# Side-chain swaps in a nanobody against MsrB

The surface this nanobody covers on peptide methionine sulfoxide reductase MsrB is a patch of strands and neighbouring loops, where aromatic side chains mix with glycines and charged groups. Every structure and outcome below reflects a prediction model's view of the interface, not a lab result.

Target: MKSKLSFSKTEEEWRAELTSEQYAILREHGTERPFSGALLYENREGEYCCGGCGAPLFPAATKFDAGCGWPSFYQAVPNAIRYLEDRSHGMVRTEIRCAQCDGHLGHVFNDGPMPTGQRYCVNSLSMTFIARDGTATKG

Starting nanobody: EVQLVESGGGLVQPGRSLTLSCAASGFLSLYLLVGWYRQAPGKQRELVAAIMMGGTRYADSVKGRFTISRDNAKNSIYLQMNSLRPEDTALYYCAAMKSVYMALYWGQGTQVTVSS

Predicted structure:
């Protein structure tokens, strides 16, 4: 899969298209309050897509209840995620971003369930859920 | 970093009670979530009970039987497990989340086995 971003917007375009809360997460690398997200308890079949560019990120089948207050997944769509080391706040974590538009999503940890052992901990505000019937729910 | 040490697990008969304890090396009052998770053989780890800013949460399978509590003076959390069933057999983990950084801290686990 080609990793070069084929999707390009200026920050002015992003500000016009995203809500201020979405912009704060996707473009300014914020973290929403735990237990506040619209998609936290979303359980329908479908796919979680980037709230900025629409790229598929996580299948609903990989979502699990981590109990930590953010939507959590044990596996991402192949090549959908860019991984960066994050040393902020006196910790070493792995930041995850949308590989297509570079939007901030959250972090991934190695304390997840089988089969992968991974926990993708993702801001609801960074995603849009697309149900099997095509209806969209913003995070 | 906080260290979490669970104790109180063991072999018990169905219908009996057991209390799990979790001692922390840091101030649990600084944590946004403290709680208990469990993992049964062949199953995914699941939340059992948690104390968080918005209140207390229990898994449906344990509501009315299990009670989580916290003692800030002793820097500990407890899980009172009543009316135990064979399906409660699992490795029980204490967990904590310090802030909105999404990171969880885990204990080593304590085994609970419910068998006649």
């Amino acid at each position: 899969m080609k990793s070069k971003l084929s999707f390009s917007k200026t920050e002015e375009e992003w500000r016009a298209e995203l809500t201020s809360e979405q912009y704060a997460i996707l473009r300014e690398h914020g973290t929403e309050r735990p237990f506040s997200g619209a998609l936290l308890y979303e359980n329908r079949e479908g796919e979680y897509c980037c709230g900025g560019c629409g790229a598929p990120l996580f299948p609903a089948a990989t979502k699990f209840d981590a109990g930590c207050g953010w939507p959590s997944f044990y596996q991402a769509v192949p090549n959908a995620i860019r991984y960066l080391e994050d040393r902020s706040h006196g910790m070493v974590r792995t930041e995850i971003r949308c590989a297509q538009c570079d939007g901030h999503l959250g972090h991934v940890f190695n304390d997840g369930p089988m089969p992968t052992g991974q926990r993708y901990c993702v801001n609801s505000l960074s995603m849009t859920f697309i149900a099997r019937d095509g209806t969209a729910t913003k995070g | 970093e906080v260290q979490l040490v669970e104790s109180g697990g063991g072999l018990v008969q169905p219908g009996r009670s057991l209390t799990l304890s979790c001692a922390a090396s840091g101030f649990l009052s600084l944590y946004l979530l403290v709680g208990w998770y469990r993992q049964a053989p062949g199953k995914q780890r699941e939340l059992v009970a948690a104390i968080m800013m918005g209140g207390t949460r229990y898994a449906d399978s344990v509501k009315g039987r299990f009670t989580i509590s916290r003692d800030n003076a002793k820097n500990s959390i407890y899980l009172q497990m009543n009316s135990l069933r064979p399906e409660d057999t699992a490795l029980y983990y204490c967990a904590a989340m310090k802030s909105v950084y999404m990171a969880l801290y885990w204990g080593q686990g304590t085994q609970v086995t419910v068998s006649s």

Numbering runs sequentially along each chain, without an antibody scheme. Each candidate is built on and compared with the reference, meaning the best design so far. Residues belong to the binder unless marked as the target's.

## V100I/M102V/L104E

Engineered into the starting design, V100I/M102V/L104E is predicted to loosen binding greatly. In the reference's CDR3, V100 rests on target W70, M102 nestles among target W70, G106, F109 and C121, and L104 lies against target R119. The candidate has no reliable pose, so I can't divide the blame.

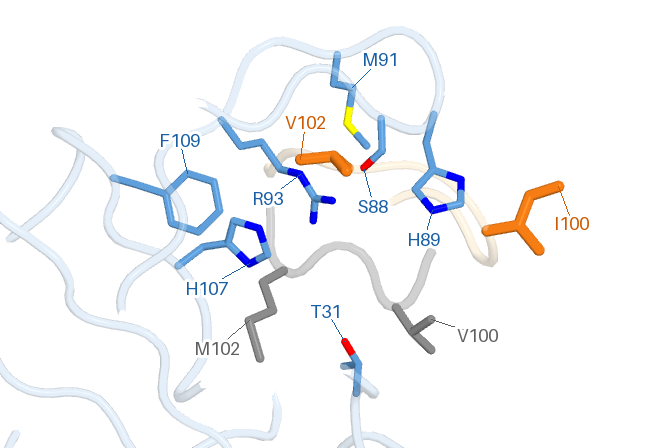
M102V and V100I overlaid on the earlier pose near target T31, M91 and F109, with old side chains gray, new ones orange and target residues blue. Dashes in these pictures mark polar contacts in a single prediction; the text follows the consensus of the predictions, so the two can differ.

## L33F/M97W/Y101F

Adding L33F/M97W/Y101F should make predicted binding much weaker. Originally, L33 in CDR1 touches target F35, while in CDR3 M97 meets target W70 and Y101 hydrogen-bonds to target H89. Extra bulk or the missing hydroxyl could matter, but the model cannot place this candidate convincingly.

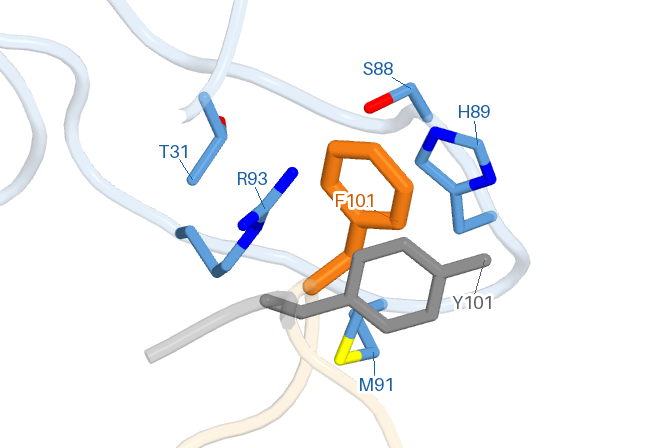
Y101F overlaid on the earlier pose, near target H89, M91 and R93.

## S99F

S99F appears inconsequential for predicted binding, so the reference stays. This CDR3 serine only grazes target W70, and phenylalanine finds no lasting partner. A hydrophobic ring presumably earns little without a surface to bury against.

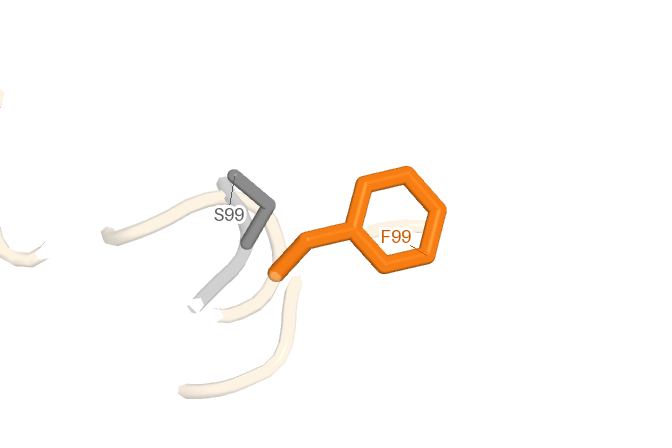
The S99F swap, with no target residue close enough to draw.

## M52V/Y101S/A103M

My reading of the prediction is that M52V/Y101S/A103M strengthens binding greatly, and it becomes the reference. V52 in CDR2 still touches target F35. S101 gives up target H89 but keeps its contact with target M91 and its backbone hydrogen bond to target R93. In CDR3, M103 reaches target R93 as well as F109, plausibly filling space that alanine leaves empty.

Elsewhere, M53 picks up target P34 and L33 leaves target F35. The three swaps arrive together, so none gets individual credit.

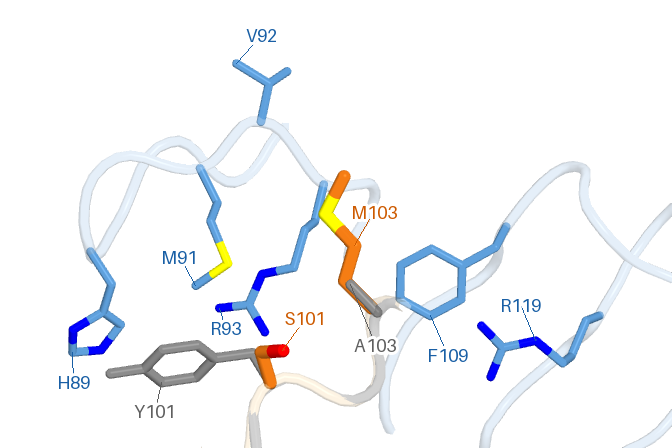
Y101S and A103M beside target H89, M91, R93 and F109.

## M102S

With the new reference as the baseline, M102S sharply lowers predicted affinity. Methionine contacts target T31, W70, G106, F109 and C121, while its backbone hydrogen-bonds to target R119. The serine version yields no dependable pose. A short polar side chain probably cannot fill this largely hydrophobic pocket.

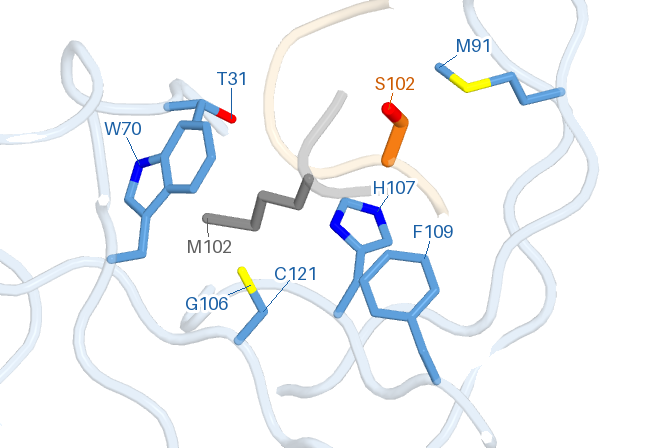
M102S among target T31, W70, G106, F109 and C121.

## L33D/R57F/M102G

Built into the reference, L33D/R57F/M102G loosens modelled binding severely. Beforehand, L33 only brushes target G67 and C68, while R57 in CDR2 leans on target F35 and hydrogen-bonds to target Y41. The candidate's placement is uncertain. Deleting the M102 side chain might suffice, given the serine result, though the other swaps may contribute.

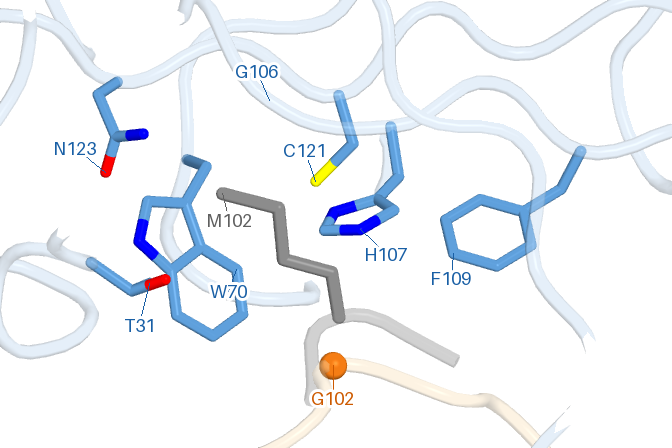
M102G overlaid on the earlier pose, amid target W70, F109 and C121.

## M53E

Adding M53E is expected to make binding tighter, and the swap is carried forward. This CDR2 position trades packing against target P34 for a salt bridge with target R33. A carboxylate complements that positively charged loop residue, which likely explains the gain.

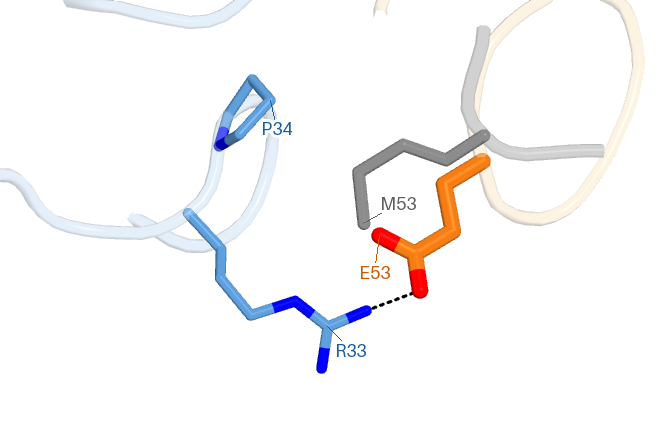
M53E next to target R33 and P34.

## L104F

L104F appears detrimental to computed binding. The ring keeps leucine's contact with target R119 and adds target C68, but the framework loses ground: Y37 drops its hydrogen bond to the backbone of target A66, and W106 stops packing against target D111. The added bulk may nudge those neighbours out of place.

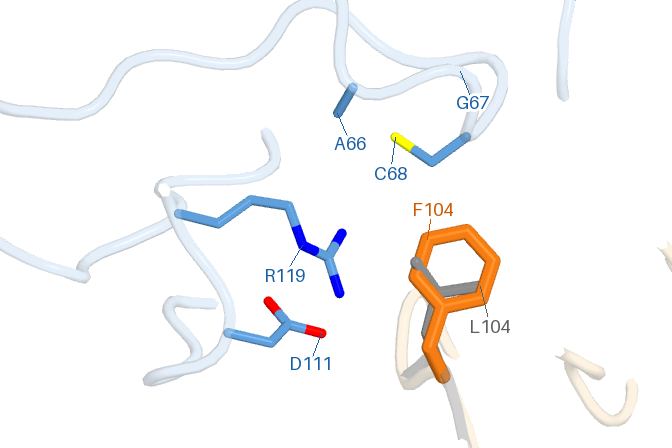
L104F with target A66, C68, D111 and R119.

## L33I

My guess from the model is that L33I leaves binding essentially unchanged, so leucine stays. In the current reference it touches target C68, whereas isoleucine touches target P34. That looks like an even trade between modest hydrophobic contacts.

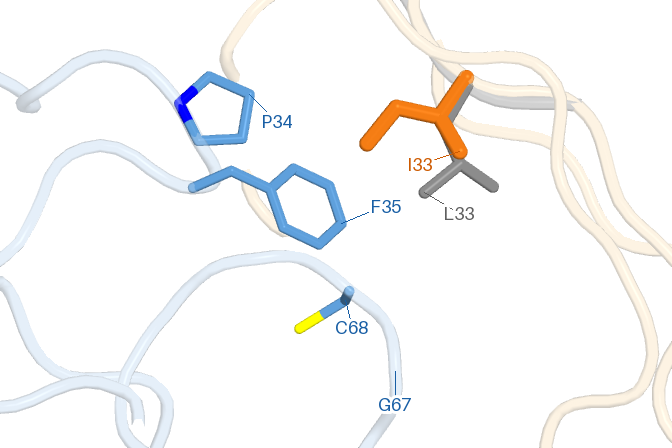
L33I near target P34, F35, G67 and C68.

## E53W

Against the reference, E53W lowers predicted affinity. Tryptophan lies against target R33 and P34, but the salt bridge goes, as does R57's hydrogen bond to target Y41. Glutamate has now beaten two hydrophobic residues here, suggesting that charge pairing is worth more than packing.

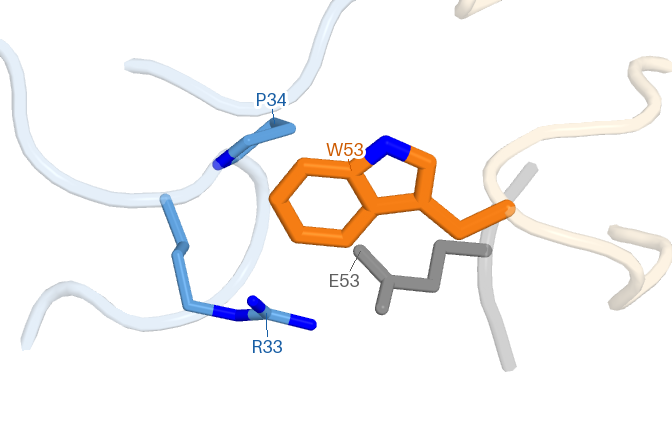
E53W alongside target R33 and P34.

## R57F/S101Y/M102L

Engineered into the reference, R57F/S101Y/M102L is predicted to loosen binding drastically. Phenylalanine cannot reproduce R57's hydrogen bond, tyrosine restores bulk near target M91, and branched leucine may fit methionine's pocket poorly. Without a trustworthy pose or separate swaps, these remain possibilities.

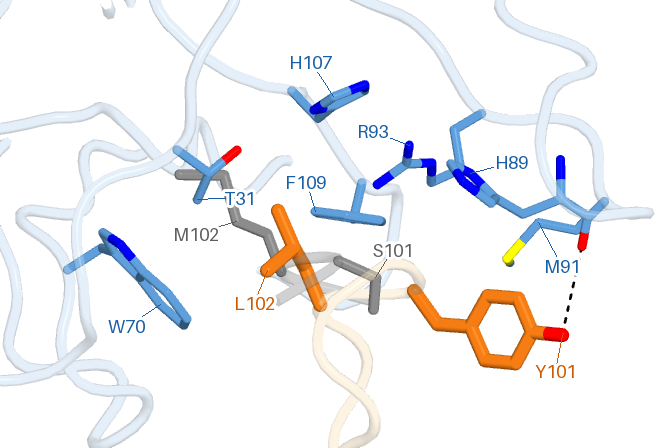
M102L and S101Y near target W70, H89, M91 and F109.

## L104Q

Adding L104Q should make computed binding far weaker. Where leucine lies against target R119, glutamine contacts target M114 and hydrogen-bonds to its backbone. The binder shifts, breaking the links from Y37, Q44 and R57 to target A66, P113 and Y41, respectively. The new hydrogen bond apparently cannot pay for that rearrangement.

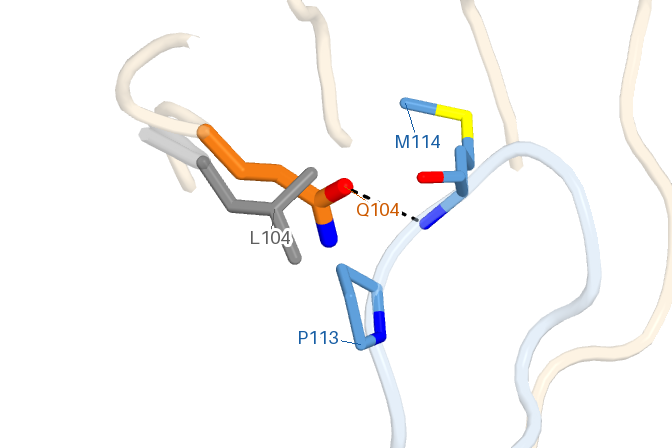
L104Q near target P113 and M114, with the old binder overlaid on the new pose.

## M103D

M103D appears strongly detrimental to predicted binding. Aspartate still touches target F109 but loses target R93, and W106 no longer packs against target D111. A nearby arginine does not guarantee a salt bridge: this spot seems to prefer a long nonpolar chain.

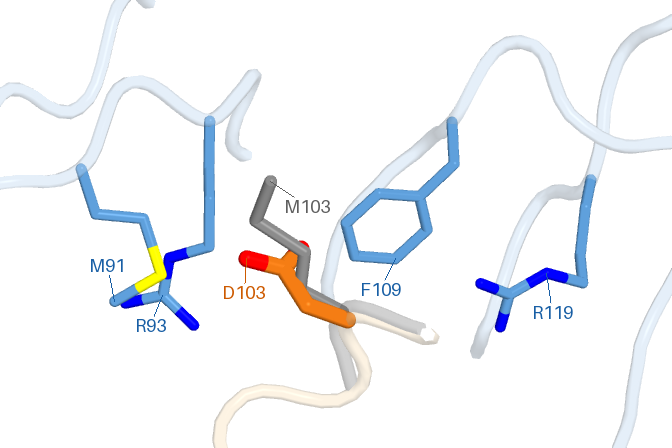
M103D beside target M91, R93, F109 and R119.

## M97Y

My guess, following the prediction, is that M97Y weakens binding. Tyrosine retains methionine's contact with target W70 and adds both packing and a hydrogen bond to the backbone at target C68. Those contacts don't explain the decline.

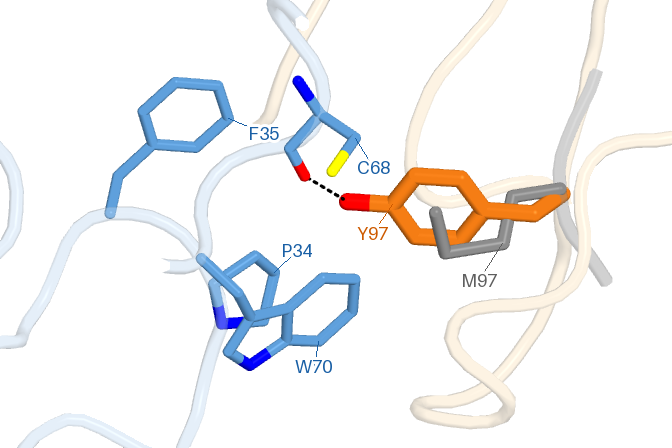
M97Y with target P34, F35, C68 and W70.

## G55K

With the reference as the baseline, G55K raises predicted affinity, and it is kept. Neither residue at this CDR2 position makes a persistent target contact. Y37 gains packing against target G67 but loses its hydrogen bond to target A66, while R57 lets go of target Y41 and L104 of target R119. These changes offer no clear reason for the improvement.

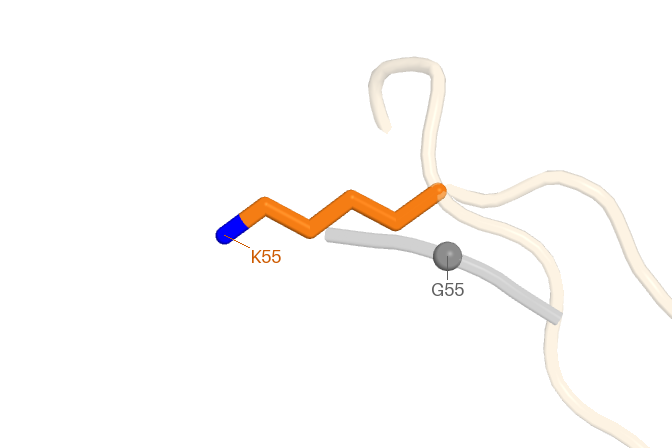
The G55K swap, with no target residue within drawing range.

## What the predictions favor

The best design overall carries M52V/M53E/G55K/Y101S/A103M. It ranks far above the start, and its interface is confidently predicted.

Final nanobody: EVQLVESGGGLVQPGRSLTLSCAASGFLSLYLLVGWYRQAPGKQRELVAAIVEGKTRYADSVKGRFTISRDNAKNSIYLQMNSLRPEDTALYYCAAMKSVSMMLYWGQGTQVTVSS

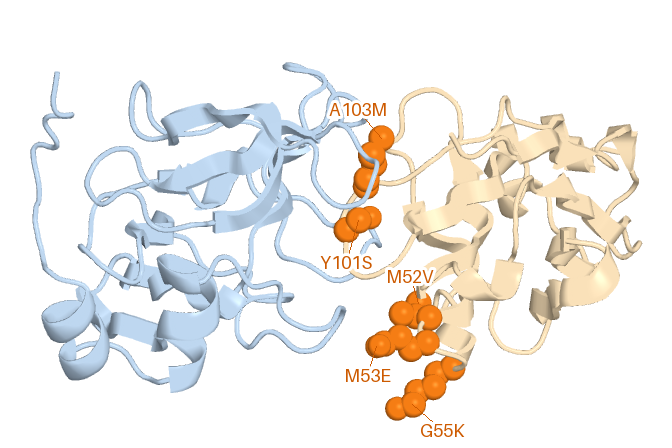
The whole final complex, with the target pale blue, the binder pale orange and side chains that differ from the start as orange spheres.

The predictions favor a hydrophobic CDR3 core: methionine at 102 in the pocket around target W70 and F109, a long nonpolar residue at 103 across target R93 and F109, and M97 and V100 against target W70. Serine suffices at 101, where the backbone supplies the hydrogen bond. Leucine is preferred at 104, although its contact with target R119 does not persist.

Around that core, they favor glutamate at 53 facing target R33 and, for unclear reasons, lysine at 55. V52 and R57 cover target F35. From the framework, Y37 and L47 meet target G67, Q44 meets target P113, and W106 meets target D111.

They disfavor serine at 102, aspartate at 103, glutamine at 104, and the aromatic swaps tried at 53, 97 and 104. Judge each swap across the whole interface, since several candidates gain a local contact and still rank lower.